# Minibinder variants against an LprI-like domain

## The starting design and its pose

The starting design is an 86-residue minibinder with three helices: RRRRLRRRIRNFRKLVDNLLPIVDRYFDEHGDDADPDDPPEFDFFSNGKPPEGAGSGDNPYSRRNYRRFIEEFFESQADYLRARFR

Its target is a lysozyme inhibitor LprI-like N-terminal domain-containing protein from Rhodobacterales, possibly just one domain of it: MIGVSPANAESIDDLNVAEQDVRACFGDASVGETAPECLGSASGICQSHPQGQTTLGITACISAETAVWDAILNEQYGIAQQVFEARDPEISEALLKAQRAWITYRDAECGLSYTRWAGGTIRSIVHANCMMVFTAERAIELRDMRRNDR

Structure prediction before any mutation:
Amino acid sequence: MIGVSPANAESIDDLNVAEQDVRACFGDASVGETAPECLGSASGICQSHPQGQTTLGITACISAETAVWDAILNEQYGIAQQVFEARDPEISEALLKAQRAWITYRDAECGLSYTRWAGGTIRSIVHANCMMVFTAERAIELRDMRRNDR
Amino acid sequence: RRRRLRRRIRNFRKLVDNLLPIVDRYFDEHGDDADPDDPPEFDFFSNGKPPEGAGSGDNPYSRRNYRRFIEEFFESQADYLRARFR
Repeated sequence: MIGVSPANAESIDDLNVAEQDVRACFGDASVGETAPECLGSASGICQSHPQGQTTLGITACISAETAVWDAILNEQYGIAQQVFEARDPEISEALLKAQRAWITYRDAECGLSYTRWAGGTIRSIVHANCMMVFTAERAIELRDMRRNDR
Repeated sequence: RRRRLRRRIRNFRKLVDNLLPIVDRYFDEHGDDADPDDPPEFDFFSNGKPPEGAGSGDNPYSRRNYRRFIEEFFESQADYLRARFR
């Protein structure tokens, strides 16, 4: 065409986080440390990228870290479910009920955070941050429930 | 718990601090006061209200006003969290 090459421009969809940094943060969190200082650090590095310095880019970076925390949460839920099922299926059923209630609570609480702020793109950032924090805390709580105390 | 409160406030501070480079990058390119006929497109607190800051000058689209709104946004949430946890 008029001498313009198709753009291979980076998009917000290409923003990601170093999964190993998130997993290290999870592994380093002590029992009861459900909001470790490293929470959000991987997304902070993502946000240092030029595409990550817009409101949409900030949200995408936070969501990318949340996806890793969600994977960790699902792994920890699966481990806890198996451990509790082996001890007593009633414990495993109680875990399922607790997890379903937690999902409902998280969605409602983060929805509340979203609606409390006036309109604008800040609402999406606040909601994404809320989802990240809740997901990380739950992943750590699920690990702590099946403690290897000692 | 007070340790959990401090951690929540710290996390929210980090979130807010990530907004400041967005503002600064725009104004580094455009000067400290945006053209009122082509204002910045960040609408962090858009619900029909202009940025507060009707002090000296008529242009509310200044670096100072946007940075002030971001800091007020942080303080509002920090006050809420402190009240929630006593």

All structures and outcomes here are computed predictions, and none comes from an experiment.

Binder helix 1 runs across the target from A35 and E137, past N129 and the hydrophobic I122 and I125, to Q53 and I58. Helix 2 sets F44 against target T55 and I122. Helix 3 covers target R116, W117 and V126 and forms a salt bridge to target E109.

Each candidate is made from the incumbent, the best design so far, and compared with it. Mutations are always in the binder, and target residues are marked as such.

## Contacts along the three helices

Candidate 1 carries S46G and Q77I and is predicted to bind worse than the start. S46 only grazes target G119 and G120, while Q77 hydrogen-bonds to target R116 and rests on W117. Isoleucine cannot form that bond, and glycine may loosen helix 2. The new pose is too uncertain to tell which matters.

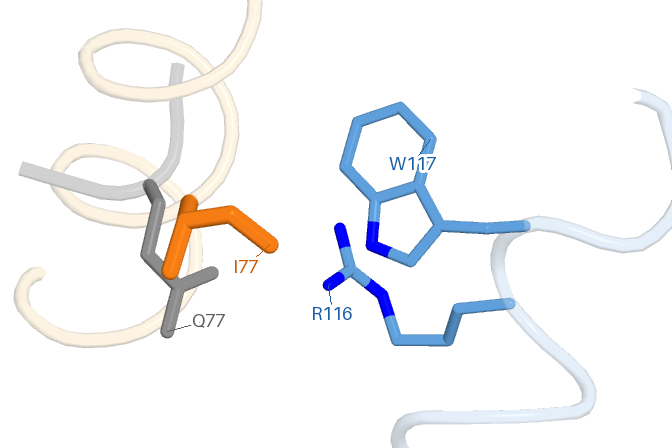
Q77I beside target R116 and W117, with the old side chain gray, the new one orange and target residues blue. In every panel, a dashed line is a polar contact in that particular model; only those that persist from model to model count as bonds in the text.

Candidate 2, with N18F and R84M, gives a predicted loss. In the incumbent, N18 hydrogen-bonds to target Q47 and R84 pairs with target E109. Neither hydrophobic replacement can supply those polar interactions, and the candidate cannot be placed reliably.

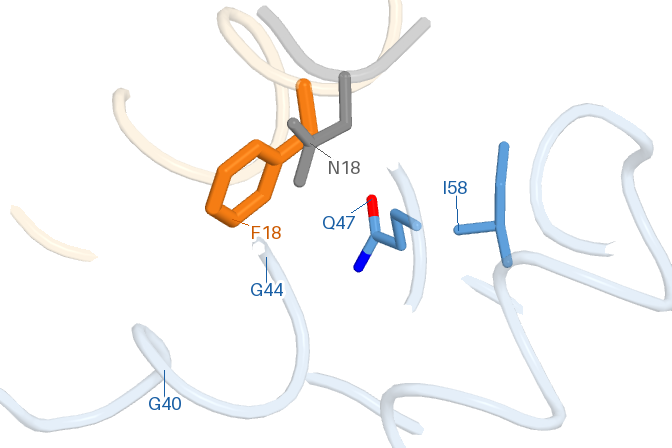
N18F near target G40, G44, Q47 and I58.

With L19D and F44K in candidate 3, predicted affinity decreases sharply. Both original residues lie against target I122, and F44 also meets target T55. No dependable pose emerges, but burying charges against a hydrophobic patch is a likely cost.

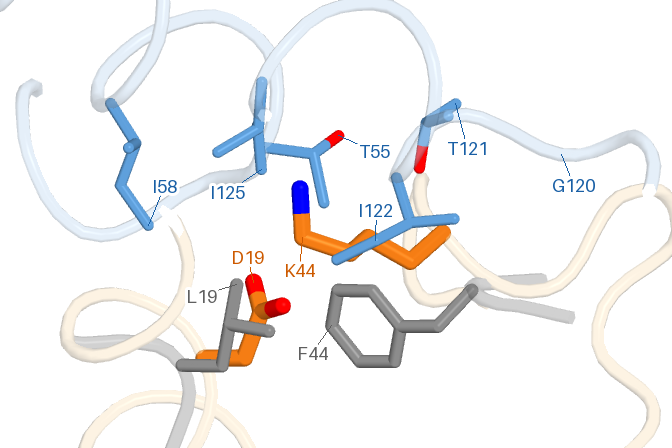
F44K and L19D laid onto the earlier pose, near target T55, I58, I122 and I125.

Candidate 4 combines N11S and L15Y and is expected to be a much weaker binder. N11 hydrogen-bonds to target N129, and L15 fits against target I125 and N129. Serine may be too short for the bond and tyrosine too bulky for the space, though there is no trustworthy pose to check.

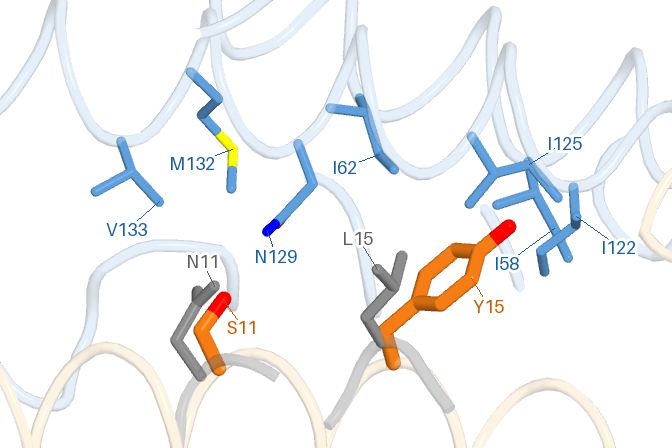
L15Y and N11S laid onto the earlier pose, near target I122, I125, N129 and V133.

## The N-terminal end and its partners

R4M and R8L, in candidate 5, bring a predicted loss. R8 forms a salt bridge with target E137, and R4 brushes target E137 and E141. The candidate's placement is unresolved, but removing positive charge beside these acids plausibly weakens the attraction. The start remains the incumbent.

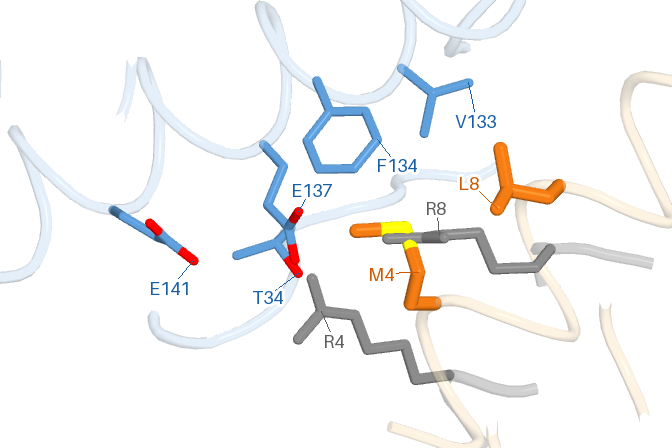
R8L and R4M near target T34, V133, F134, E137 and E141.

Candidate 6 carries R3Q and R7E and is predicted to bind better. Where R7 simply leans on target A35, E7 hydrogen-bonds to the backbone of target T34 and A35 and to the T34 side chain. These bonds appear to outweigh the like charge of nearby target E33. Position 3 has no lasting contact either way, although its share is untested. Elsewhere, R4 settles on target T34, Y80 bonds to target E109, and R84 bonds to target Y105. Both mutations carry forward.

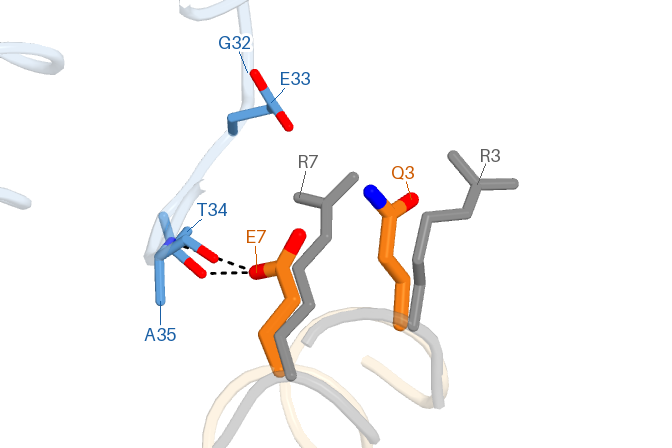
R7E and R3Q beside target G32, E33, T34 and A35.

## The faces of helices 1 and 3

Candidate 7, with R4V and R84K, leaves predicted affinity about level. V4 gives up the salt bridge to target E137 and only skims target T34. K84 keeps the bridge to target E109 but drops the bond to target Y105. The lost contacts seem dispensable here, and the incumbent stays.

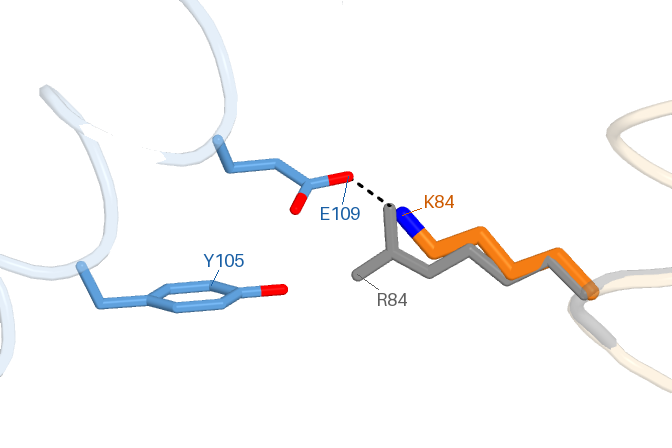
R84K beside target Y105 and E109.

Candidate 8 introduces R25A and F73H, and predicted affinity decreases. A25 loses the hydrogen bond to target Q53. F73 spans target W117, I122 and V126, whereas the smaller, more polar histidine keeps only W117. Y80 also loses its bond to target E109. New packing by F12 and L15 apparently does not compensate.

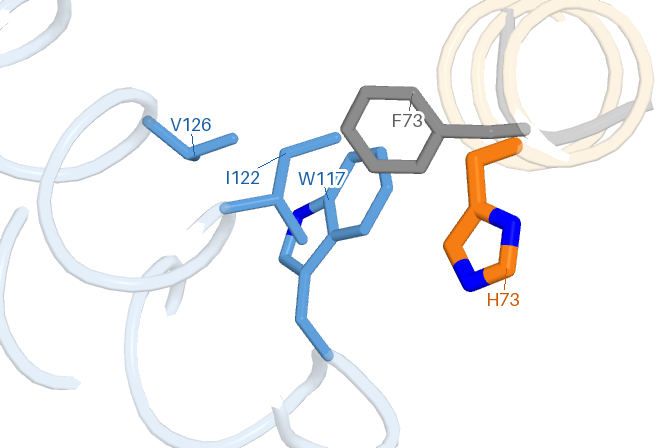
F73H against target W117, I122 and V126.

R4N and N18F give candidate 9 a large predicted loss. The incumbent uses R4 at target T34 and E137, and N18 at target Q47; the new contacts cannot be read with confidence. Since R4V is tolerated and both N18F candidates lose, suspicion falls on the bulky ring at a polar site.

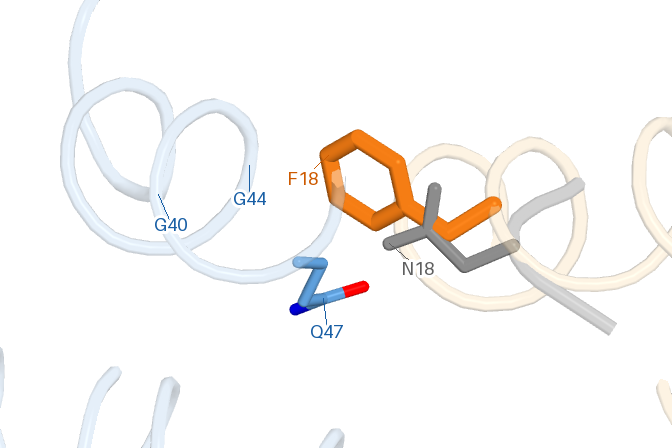
N18F beside target G40, G44 and Q47.

## Helix 2 and the middle of the interface

Candidate 10 combines F45Y and I70L and shows a large predicted gain. The local contacts do not explain it: Y45, like F45, only grazes target G120, and L70 just reaches target I122. Along helix 1, K14 trades a backbone bond to target L39 for packing on L39 and G40. N18 gains a bond to the target G40 backbone but stops packing on Q47, and R25 loses its bond to target Q53. A shift in how the helices sit is one possible cause. This becomes the incumbent.

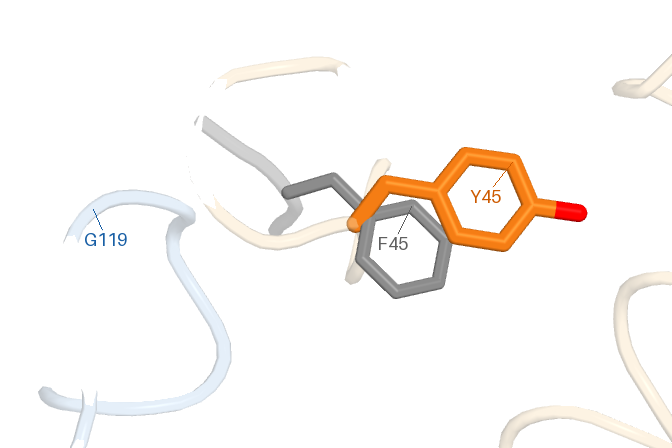
F45Y near target G119.

With K14S and E41N, candidate 11 is expected to be a weaker binder. K14 bonds to target S41 and the target E37 backbone while lying across L39 and G40. The short serine holds none of this, and N18 loses its contacts with target G40 and G44. Position 41 still meets target T54, so K14S is the likelier cause.

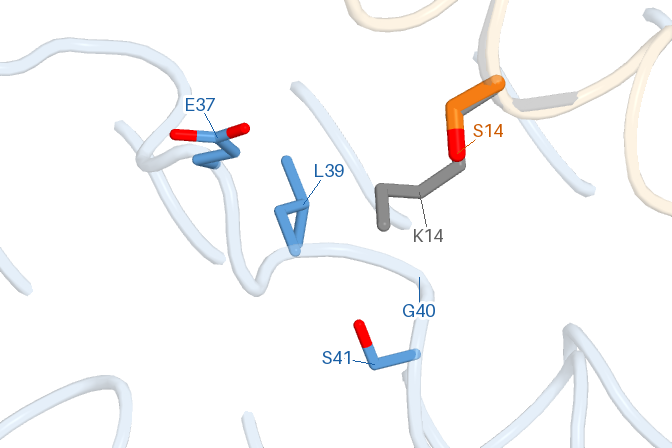
K14S beside target E37, L39, G40 and S41.

Candidate 12, carrying L15M and F73Y, is predicted to bind worse. M15 adds target V126 to the leucine's contacts. Y73 gains a hydrogen bond to target W117 but leaves target I122, and N18 again slips from target G40 and G44. The original hydrophobic shapes may fit more closely, though neither mutation is tested alone.

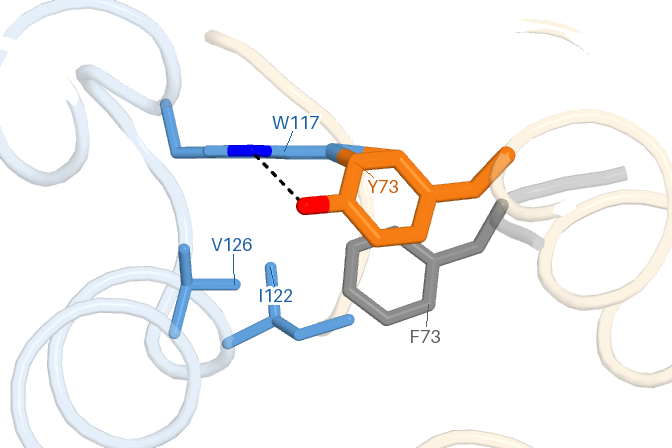
F73Y against target W117, I122 and V126.

Q3R and R84L make no appreciable difference to predicted affinity in candidate 13. Q3 hardly reaches the target, whereas R3 bonds to target S30 and the V31 backbone and rests on E33. L84 forfeits the salt bridge to target E109. The effects may cancel, or both may be small. Neither mutation is kept.

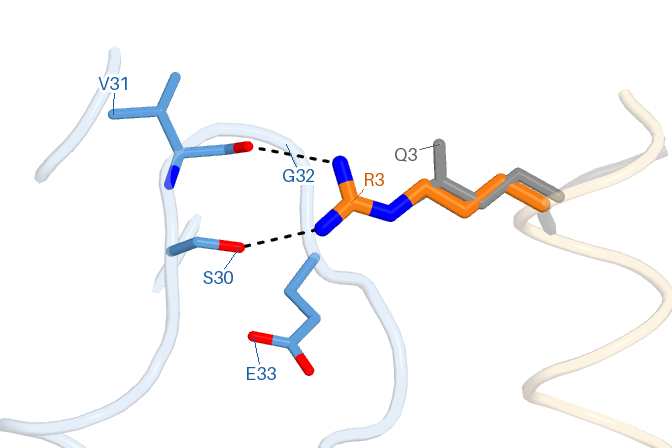
Q3R beside target S30, V31, G32 and E33.

For candidate 14, F12D and F42P produce a predicted loss. Position 12 stays at the fringe of target N129, while P42 gains packing on target T55 and I58. Farther off, R4 loses its packing on target T34, and E7 its bond to that residue's backbone. Aspartate in place of an aromatic, or proline in a helix, may disturb the binder's own fold.

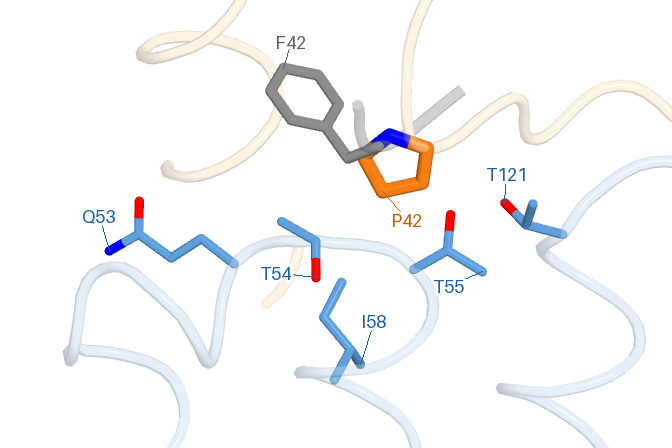
F42P near target Q53, T54, T55, I58 and T121.

Candidate 15 has E41Y and L70M and is predicted to bind about as well as the incumbent. Y41 extends its packing from target T54 to Q53, M70 loses the faint contact with target I122, and K14 lifts off target L39. These look like minor exchanges, and the incumbent is unchanged.

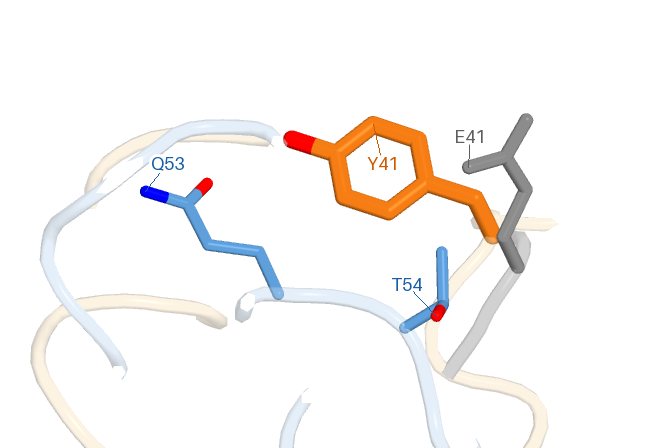
E41Y beside target Q53 and T54.

With Q3R and F44S in candidate 16, predicted affinity increases. R3 again engages target S30, V31 and E33. S44 gives up the ring's packing on target I58, I122 and I125 and instead hydrogen-bonds to target T121 through both backbone and side chain. E41 gains bonds to target T55 and R25 to target Q53, while D43 loses its backbone bond to target T121 and N18 leaves target G40 and G44. A small side chain may let helix 2 approach more closely, but R3 could share the credit. Both mutations enter the incumbent.

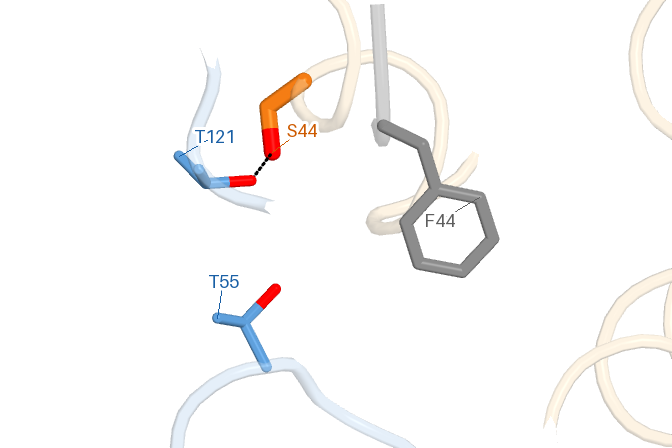
F44S near target T55 and T121, with the old binder laid onto the new pose.

## The target surface from R116 to E137

Candidate 17 pairs R4E with L15Y and is predicted to bind far worse. E4 puts an acid where R4 pairs with target E137, and tyrosine may crowd the leucine's site at target I125 and N129. No reliable pose is available, but both L15Y candidates fall heavily, which suggests limited room there.

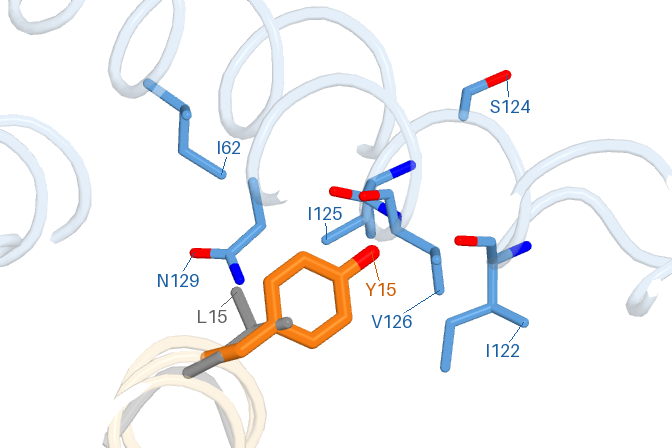
L15Y laid onto the earlier pose, near target I62, I122, I125, V126 and N129.

S76D and Y80R lead to a large predicted loss in candidate 18. S76 lightly touches target R116 and W117, and Y80 lies against R116. Arginine at position 80 would set like charges together, and aspartate may be costly beside the tryptophan. The pose is too doubtful to confirm either idea.

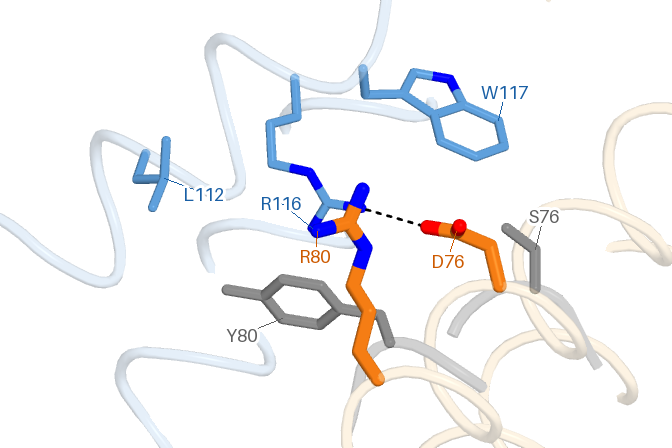
Y80R and S76D near target L112, R116 and W117.

Candidate 19, with F73Y and Y80R, is expected to be a far weaker binder. It alters both the ring on target W117, I122 and V126 and the ring on target R116, and finds no convincing pose. Both Y80R candidates drop steeply, consistent with repulsion, although F73Y also appears in an earlier loss.

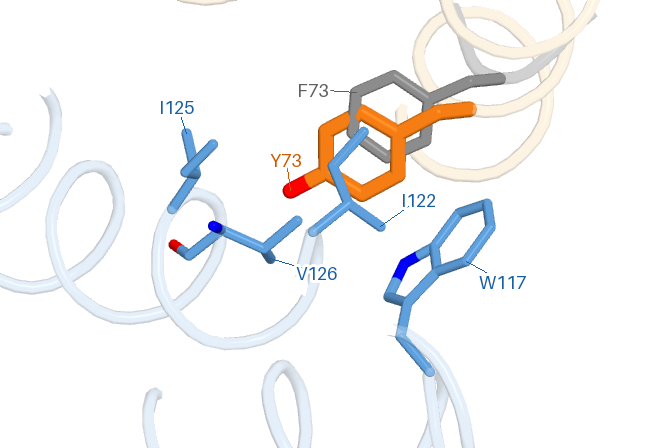
F73Y laid onto the earlier pose, against target W117, I122, I125 and V126.

## The whole interface

The best design overall is candidate 16: RRRRLRERIRNFRKLVDNLLPIVDRYFDEHGDDADPDDPPEFDSYSNGKPPEGAGSGDNPYSRRNYRRFLEEFFESQADYLRARFR

It differs from the start by R7E, F44S, F45Y and I70L, with position 3 back at arginine. Its interface is modelled confidently, and it is predicted to bind far better than the start.

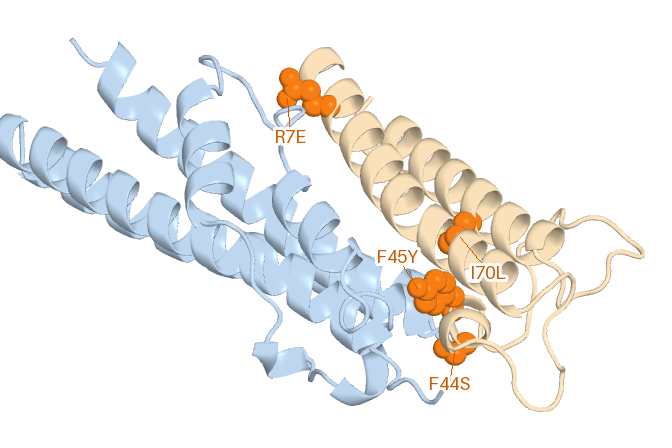
The final complex, with the target pale blue, the binder pale orange and side chains that differ from the start as orange spheres.

The predictions favor a hydrophobic center, with leucine at binder positions 15 and 19 against target I125 and I58, and phenylalanine at 73 across target W117, I122 and V126. Beside target R116, they favor aromatic Y80 and hydrogen-bonding Q77.

Around that center they favor polar side chains: E7 for the target loop at T34 and A35, positive R8 for target E137, N11 for target N129, and long K14 for target E37 through S41. On helix 2, small S44 bonds to target T121, while Y45 pairs backbones with target T121 and I122 and rests on I122 and I125. The benefit of Y45 is shown only together with L70. Positions 41 and 84 appear more permissive.

The predictions disfavor bulky rings at 15 and 18, more polar rings at 73, charges at 19 and 44 together, and arginine facing target R116. Every candidate carries two mutations, so each single-position preference remains an inference.